# A nanobody against a bacterial KTSC domain-containing protein

The target, a bacterial KTSC domain-containing protein: MKPYKNISGKSGVIAYEIRERSIVVVFVGGDSYLYDYVRTGKREVEKMKELALQGWGLATYISMHVKDRYAQKIAG

The starting nanobody, numbered sequentially along its chain: QVQLVESGGGSVQPGESLRLSCQASGRISDLFLMAWYRQAPGKQRELVARIFNDGLINYGDSAWGRFTISRDNTRNTVYLQMTSLNVEDTAVYYCNGIRIRTDGGITVTAYWGRGTQVTVSS

Predicted starting complex, target first:
């Protein structure tokens, strides 16, 4: 689990964990979501990994392109 | 479980400084992050500053250039140094901590203090 840099300072994302075929994203307030190749899609998961590492645009990408297509909601 | 207790609030005049402290009942090095939020009457709670366990810091728009977050792991305390205060900084200031456990899946726990009042008036 790694801190999200949040270069804009405006993102609701606080942490992420990159896995081989998935990514976990943790939001302020403690909600977290698993995004995987099956439910979310390989292209989207790999883009999310890229944005997570950059520290910019991850929450916007999820809101615009992924929306509610997570594999699992992890209760906080 | 972690209890967070804020202190250092009070009444000051515009232009003055104030330092808030948040004492944790456990080791703050075990928390993924600690943060300060504030809530003014009639407004939503907003981020002031957060500090991660690796030293990364984010500041909210309200704190930019005027406030500094820091921590002392040996005293289990996080601080908010506020300078150049104005009436719009009047709010209840809350300490927040986030624990993330990965030893049996992922568990995210949020801890909140009761808040400390800061009032800026002439």
């Amino acid at each position: 689990m790694k801190p999200y840099k949040n270069i804009s300072g405006k993102s609701g994302v606080i942490a992420y964990e990159i896995r081989e075929r998935s990514i976990v994203v943790v939001f302020v307030g403690g909600d977290s979501y698993l995004y995987d190749y099956v439910r979310t899609g390989k292209r989207e998961v790999e883009k999310m990994k890229e944005l997570a590492l950059q520290g910019w645009g991850l929450a916007t990408y999820i809101s615009m392109h992924v929306k509610d297509r997570y594999a699992q909601k992890i209760a906080g | 479980q972690v209890q967070l207790v804020e202190s250092g609030g009070g009444s000051v005049q515009p232009g003055e400084s104030l330092r808030l402290s948040c004492q944790a009942s456990g080791r703050i090095s075990d928390l993924f992050l600690m943060a300060w939020y504030r809530q003014a009457p009639g407004k939503q709670r907003e981020l002031v500053a957060r500090i991660f366990n690796d030293g990364l810091i984010n500041y909210g728009d309200s704190a930019w250039g005027r406030f500094t977050i820091s921590r002392d792991n040996t005293r289990n305390t996080v601080y908010l140094q506020m300078t150049s205060l104005n009436v719009e900084d009047t709010a209840v200031y809350y300490c927040n901590g986030i624990r993330i456990r990965t030893d049996g899946g992922i568990t995210v726990t949020a801890y909140w203090g009761r808040g400390t009042q800061v009032t800026v008036s002439s």

Every structure here was computed, and every effect on binding is a prediction drawn from the modelled interface rather than a measurement.

## The aliphatic and aromatic contacts of the binder's loops

In the first trial, Leu33Val within CDR1 was predicted to disfavor binding to the target. In the starting design, which served as the baseline, Leu33 lay against the target's Ile14, and with valine the complex could no longer be modelled reliably. Valine is one carbon shorter and branches closer to the backbone, so it may have fallen short of that nonpolar partner.

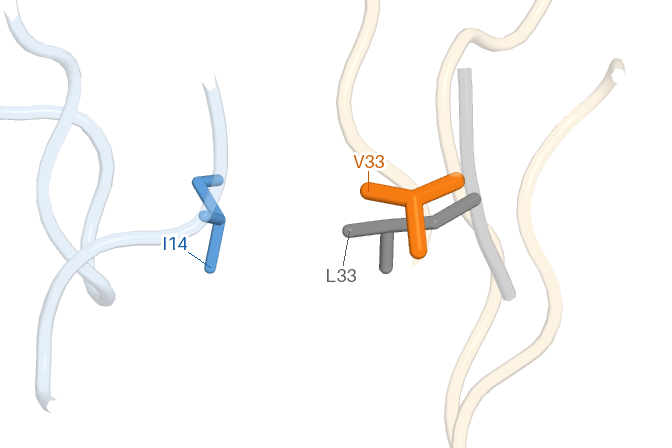
Leu33Val beside the target's Ile14, with the old side chain gray, the new one orange and target residues blue. The close-ups each come from a single predicted structure, whose polar contacts are dashed; the text follows the consensus of the predictions, so the two can differ.

The predicted effect of Ile106Leu, in CDR3, was unfavorable. Ile106 had rested on the target's Met1, Val24 and Ile74, whereas the leucine variant found no well-defined position on the target. The two side chains are isomers, which suggests that shape mattered in this setting, though no new contacts were available to show how.

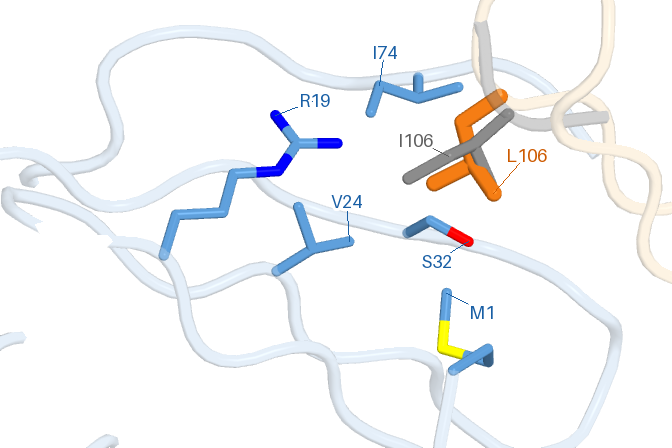
Ile106Leu with the target's Met1, Arg19, Val24, Ser32 and Ile74.

Relative to the baseline, Gly104Ser left predicted affinity about the same. Neither residue made a lasting contact with the target from this point in CDR3, so the loop apparently tolerated a small polar side chain without profiting from it. The glycine stayed.

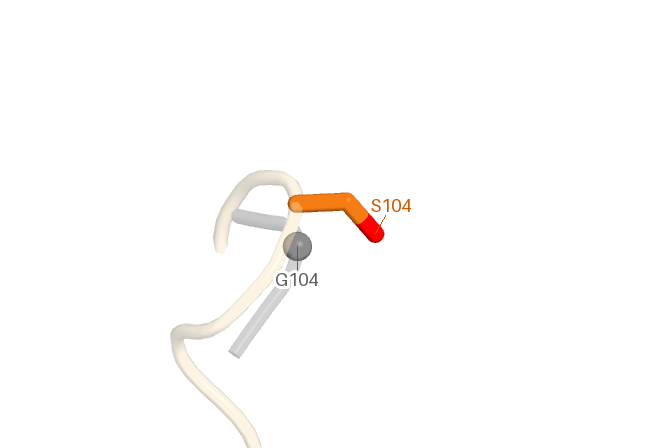
Gly104Ser, with no target residue near enough to be drawn.

Modelling suggested that Phe32Tyr + Ile98Leu + Ile106Val greatly loosened binding. In the baseline, Phe32 of CDR1 covered the target's Met1, Lys2, Pro3 and Ala15, Ile98 of CDR3 grazed the target's Ile14, and Ile106 filled its nonpolar patch. The variant had no dependable binding arrangement, and the loss could not be assigned to any one change.

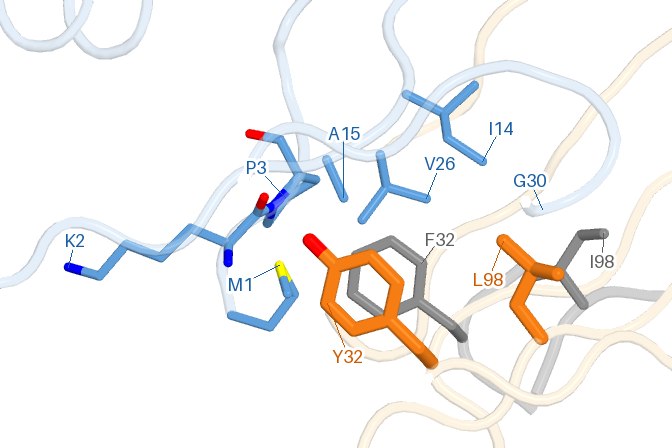
Phe32Tyr and Ile98Leu among target residues including Met1, Pro3, Ile14 and Ala15.

Phe52Tyr + Ile100Val + Ile106Leu had a roughly neutral influence on predicted binding, and the baseline stood. In CDR2, Tyr52 kept the phenylalanine's contact with the target's Pro3 and added a hydrogen bond to the backbone of Ile14. In CDR3, Val100 still met the target's Met1, while Leu106 held Met1 and Val24 but lost Ile74. The binder's Arg50, Leu56 and Val108 gained contacts with the target's Ile14, Pro3 and Ser32, respectively. Since Ile106Leu alone had been unfavorable, its companions may have offset it.

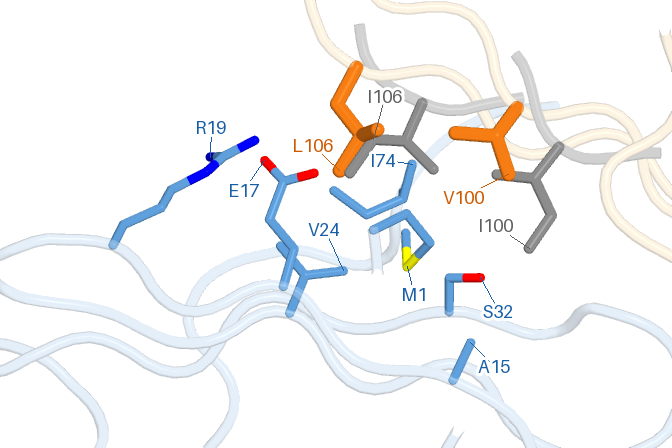
Ile106Leu and Ile100Val with target residues including Met1, Val24 and Ile74.

## The surface around the target's Ile14 and Gly30

The computed effect of Arg50Leu + Ile106Val + Ala110Ile was strongly favorable, and this design became the baseline. Arg50 of CDR2 had only brushed the target's Asn6, Ile14 and Val28, whereas Leu50 settled against Ile14. Val106 kept the target's Val24 but gave up Met1 and Ile74. At position 110 in CDR3, where alanine had made no lasting contact, isoleucine reached the target's Gly30 and Ala75.

The binder also shifted on the target. Its framework residue Tyr37 came to lie on the target's Val28 and Gly29 and hydrogen-bonded to the Gly29 backbone. The binder's Asn58 lost its hydrogen bond to the backbone of target Lys5, and Val108 left the target's Val26 and Gly30. Replacing a charged group beside a nonpolar residue and covering an exposed glycine both plausibly helped, but their shares could not be separated.

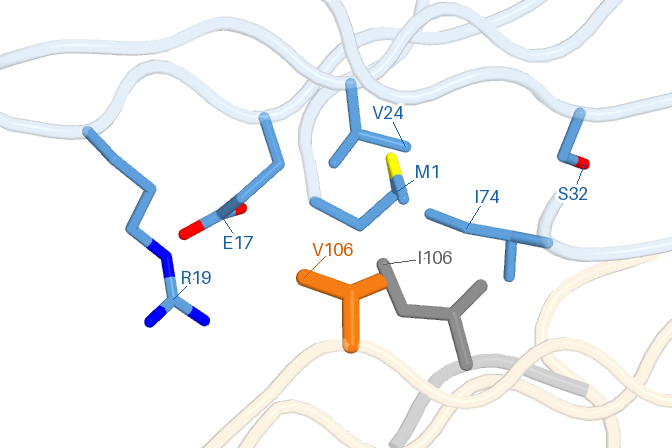
Ile106Val with target residues including Met1, Glu17, Val24 and Ile74.

Against the new baseline, Phe32His + Leu50Pro + Val108Pro sharply lowered predicted affinity. Phe32 had been touching the target's Met1 and Ala15, Leu50 its Ile14, and Val108 its Ser32, Ile74 and Ala75. No trustworthy complex emerged afterwards. Histidine is more polar than phenylalanine, and proline restricts the backbone and lacks an amide hydrogen, so any of the three could have contributed.

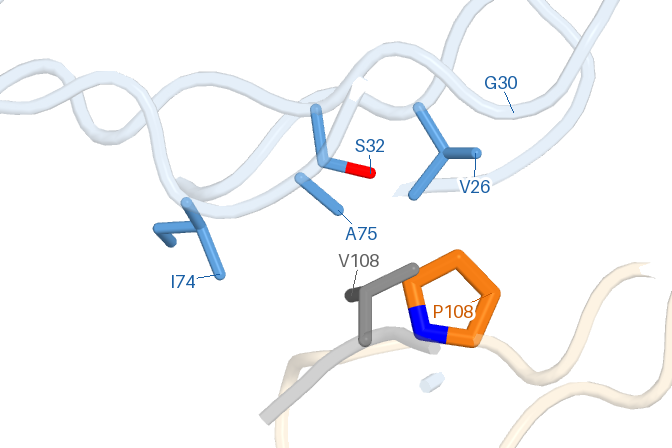
Val108Pro with the target's Val26, Gly30, Ser32, Ile74 and Ala75.

## The target's N-terminal segment

The modelled complex suggested that Phe32Tyr did not appreciably change binding. The ring stayed on the target's Met1 and Ala15, and the tyrosine added a hydrogen bond to the Met1 backbone. An exposed hydrogen bond competes with water, which may explain why it brought no clear gain here. The change was not carried forward.

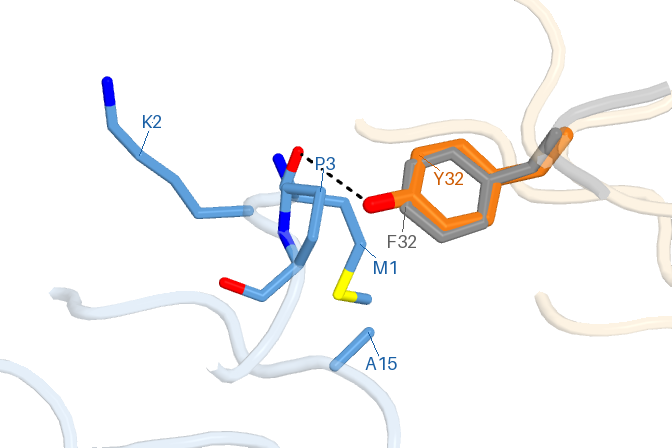
Phe32Tyr with the target's Met1, Lys2, Pro3 and Ala15.

Asp54Asn, in CDR2, was predicted to favor binding and entered the baseline. The aspartate had no persistent contact in the shifted complex, and the asparagine only skimmed the target's Pro3. So light a contact hardly explains the gain. A neutral amide may simply have been easier than a carboxylate to place near a nonpolar ring.

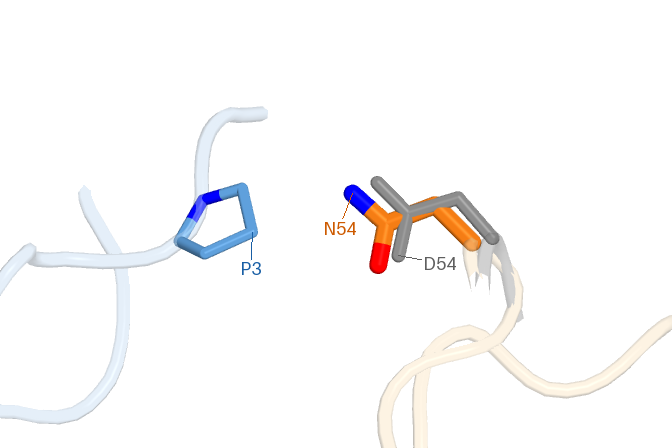
Asp54Asn beside the target's Pro3.

The predicted effect of Phe32Trp + Leu56Gln + Ile110Phe was strongly unfavorable. In the baseline, Phe32 contacted the target's Met1, Pro3 and Ala15, Leu56 of CDR2 also leaned on Pro3, and Ile110 covered the target's Gly30 and Ala75. The variant could not be placed with any certainty. Added bulk at 32 and 110 and added polarity at 56 were all possible causes.

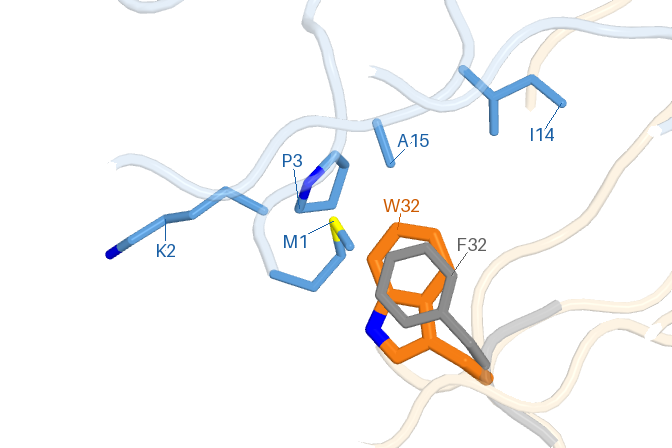
Phe32Trp with the target's Met1, Lys2, Pro3, Ile14 and Ala15.

Compared with the baseline, Phe52Leu lowered predicted affinity. Leucine still reached the target's Pro3, but farther away the backbone of the binder's Thr102 lost its hydrogen bond to the target's Arg19. Aromatic faces stack well on proline rings, and an aliphatic side chain probably made a poorer version of the same contact.

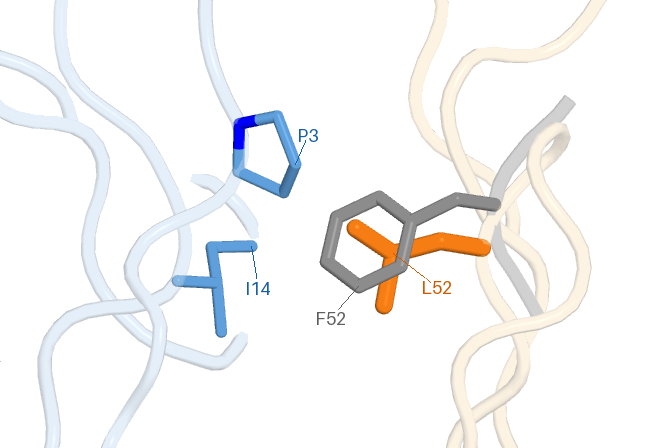
Phe52Leu with the target's Pro3 and Ile14.

## CDR3 and CDR2 along the target's strands

In the model, Val108Leu loosened binding considerably. Valine had fitted against the target's Ser32, Ile74 and Ala75, while leucine kept Ser32, reached Val26 and left the other two. Although the binder's Val106 picked up Ile74, its Tyr37 came off the target's Val28. Hydrogen bonds were also lost between the binder's Asn96 and the backbone of target Gly29, and between the binder's Gly104 backbone and target Arg19. One extra carbon seems to have pushed CDR3 out of its close fit.

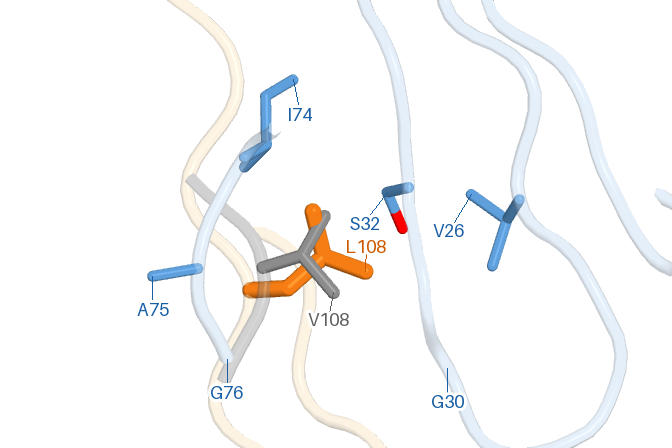
Val108Leu with target residues including Val26, Ser32, Ile74 and Ala75.

Phe52Trp was predicted to disfavor binding. The larger ring extended from the target's Pro3 onto Ile14 and Ala15, but the binder's Phe32 and Leu56 both lost their hold on Pro3. Tryptophan apparently gained surface by crowding its neighbors. With leucine also unfavorable, the site seemed best suited to a single aromatic ring.

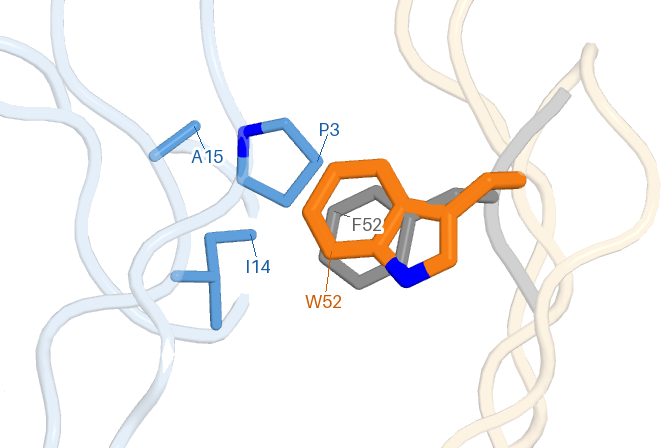
Phe52Trp with the target's Pro3, Ile14 and Ala15.

The computed effect of Thr102Ser + Gly105Ser + Ile110Asn, all in CDR3, was strongly unfavorable. Position 102 kept its backbone hydrogen bond to the target's Arg19, and position 105 still just grazed that residue. Asn110 stayed on the target's Gly30 and hydrogen-bonded to its backbone, but lost Ala75. The binder's Asn96 lost its bond to target Gly29 and Ile98 came off Gly30, while Leu47 gained the target's Val28. These rearrangements cast suspicion on the polar residue at 110, although it was not tested alone.

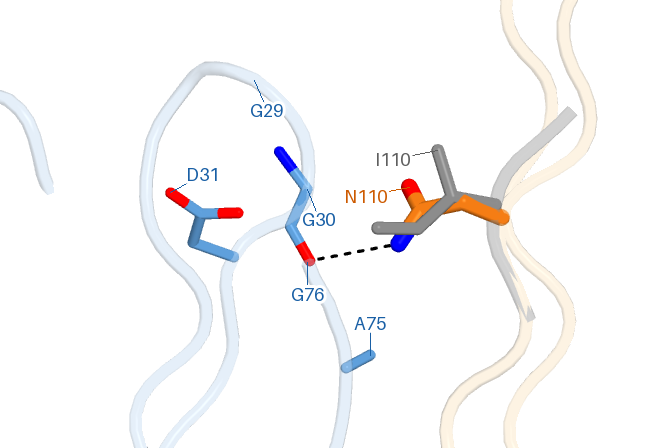
Ile110Asn with target residues including Gly29, Gly30 and Ala75.

Measured only in the model against the baseline, Val106Glu greatly lowered predicted affinity. Valine had sat on the target's Glu17 and Val24. Glutamate left Val24, touched Met1 and formed a salt bridge with Arg19, but brought its negative charge close to Glu17. The backbones of the binder's Thr102 and Gly104 both lost their hydrogen bonds to Arg19. The salt bridge presumably could not pay for the repulsion and the lost bonds.

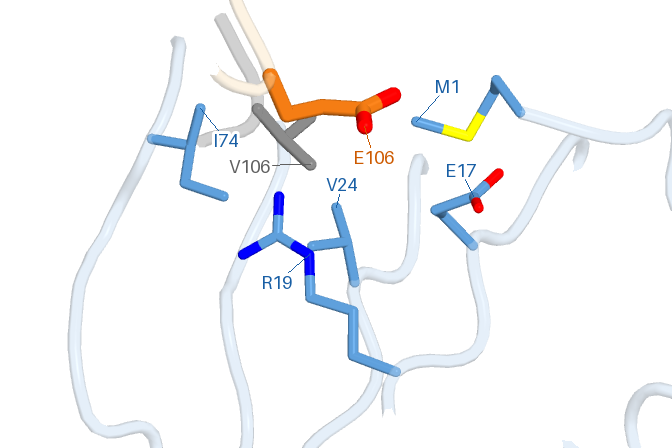
Val106Glu with target residues including Glu17, Arg19 and Val24.

## The Gly30 patch and the binder's aromatic rings

The model suggested that Ile110Phe, on its own, loosened binding drastically. Where isoleucine had covered the target's Gly30 and Ala75, phenylalanine left the binder without a reliable placement. The rigid ring was probably too large for the space, and this change alone could have accounted for the loss seen with Phe32Trp + Leu56Gln + Ile110Phe.

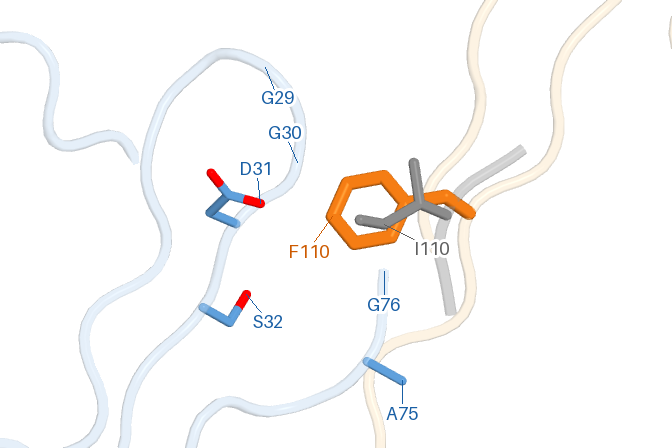
Ile110Phe with target residues including Gly30, Ser32 and Ala75.

Ile110Leu was also predicted to disfavor binding, though less severely. Leucine kept the target's Gly30 but missed Ala75. As in the asparagine variant, the binder's Asn96 lost its bond to target Gly29 and Ile98 left Gly30, and a new contact between the binder's Thr102 and the target's Glu17 did not compensate. Isoleucine's branch next to the backbone appeared to be what let it span both small residues.

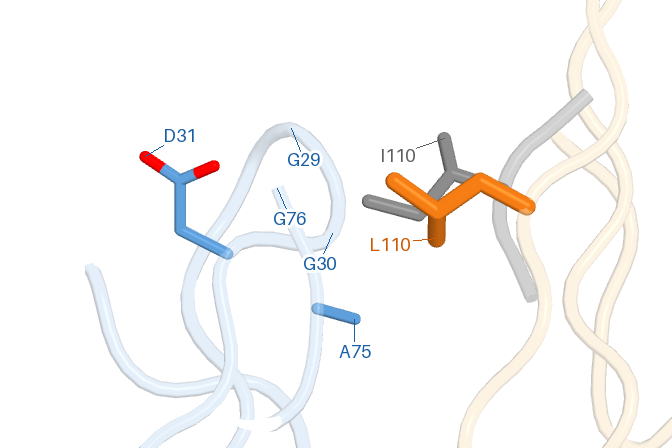
Ile110Leu with target residues including Gly29, Gly30 and Ala75.

The predicted effect of Phe52Tyr was essentially null, and phenylalanine was kept. Tyrosine preserved the contact with the target's Pro3, touched Ile14 and hydrogen-bonded to its backbone, while the binder's Thr102 gained the target's Glu17. The extra contacts brought no clear benefit, consistent with the ring doing most of the work.

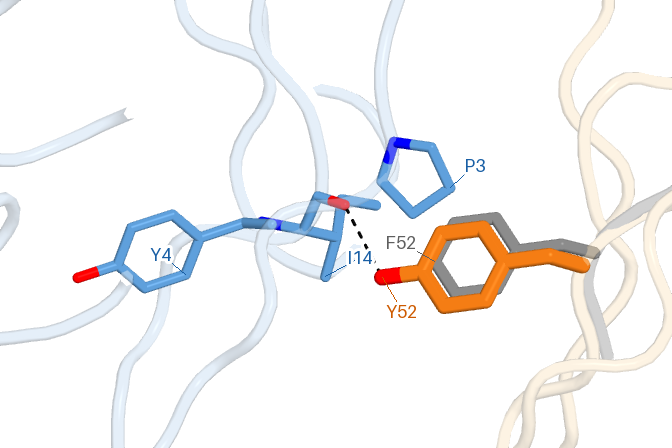
Phe52Tyr with the target's Pro3, Tyr4 and Ile14.

On the baseline that now carried Asn54, Phe32Tyr raised predicted affinity and was adopted. Tyrosine kept the target's Met1 and Ala15, gave up Pro3 and hydrogen-bonded to the Met1 backbone. It had made the same contacts in the earlier, neutral trial, so they do not explain the difference. Asp54Asn was the only difference between the two baselines, and the benefit may have depended on it.

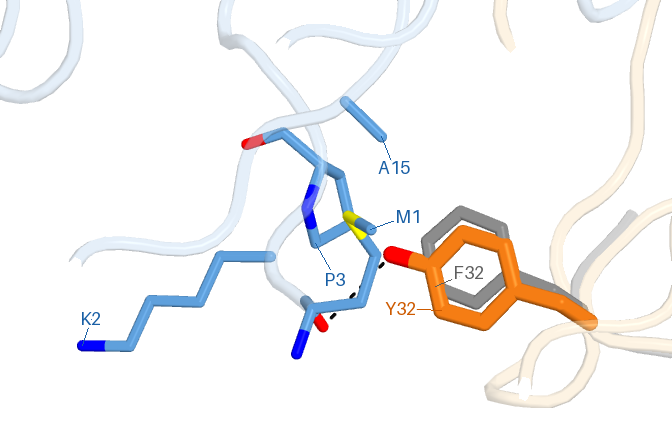
Phe32Tyr with the target's Met1, Lys2, Pro3 and Ala15.

## What the target wants from a binder

The best design overall carried Phe32Tyr + Arg50Leu + Asp54Asn + Ile106Val + Ala110Ile. It was predicted to bind far better than the starting nanobody, through a confidently modelled interface.

Its sequence: QVQLVESGGGSVQPGESLRLSCQASGRISDLYLMAWYRQAPGKQRELVALIFNNGLINYGDSAWGRFTISRDNTRNTVYLQMTSLNVEDTAVYYCNGIRIRTDGGVTVTIYWGRGTQVTVSS

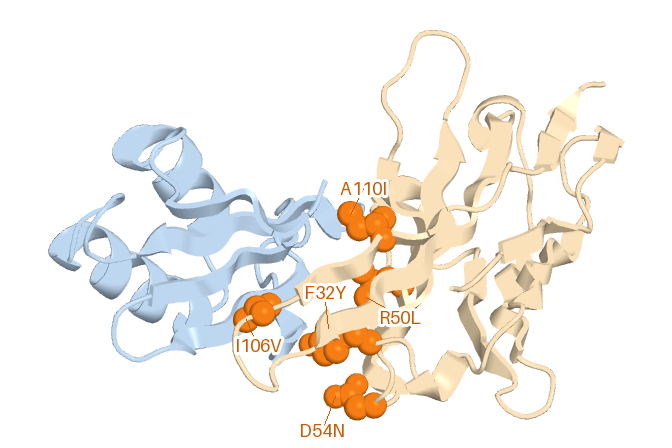
The whole final complex, with the target pale blue, the binder pale orange and the side chains that differ from the start as orange spheres.

At the target's N-terminal segment, the predictions favor single aromatic rings: tyrosine at binder position 32, on Met1 and Ala15, and phenylalanine or tyrosine at 52, on Pro3. The binder's Ile100 and Leu56 add nonpolar support, and neutral asparagine is preferred to aspartate at 54. The best design sets Leu50 against the target's Ile14, and shortening Leu33 near that residue was unfavorable at the start.

Along CDR3, the predictions favor compact, β-branched nonpolar side chains: Val106 on the target's Glu17 and Val24, Val108 on its Ser32, Ile74 and Ala75, and Ile110 across its Gly30 and Ala75. These appear to hold in place the hydrogen bonds from the binder's Tyr37 and Asn96 to the backbone of target Gly29, and from the binder's Thr102 and Gly104 backbones to target Arg19. A salt bridge from the binder's Asp61 to the target's Lys10 lasted from start to finish.

The predictions argue against leucine or tryptophan at 52, a negative charge at 106, a longer side chain at 108, and leucine or phenylalanine at 110. Prolines at 50 and 108 and asparagine at 110 are suspect, though tested only in combination. Above all, they favor side chains that fit without displacing their neighbors, since a new hydrogen bond or salt bridge did not make up for disturbing the contacts already in place.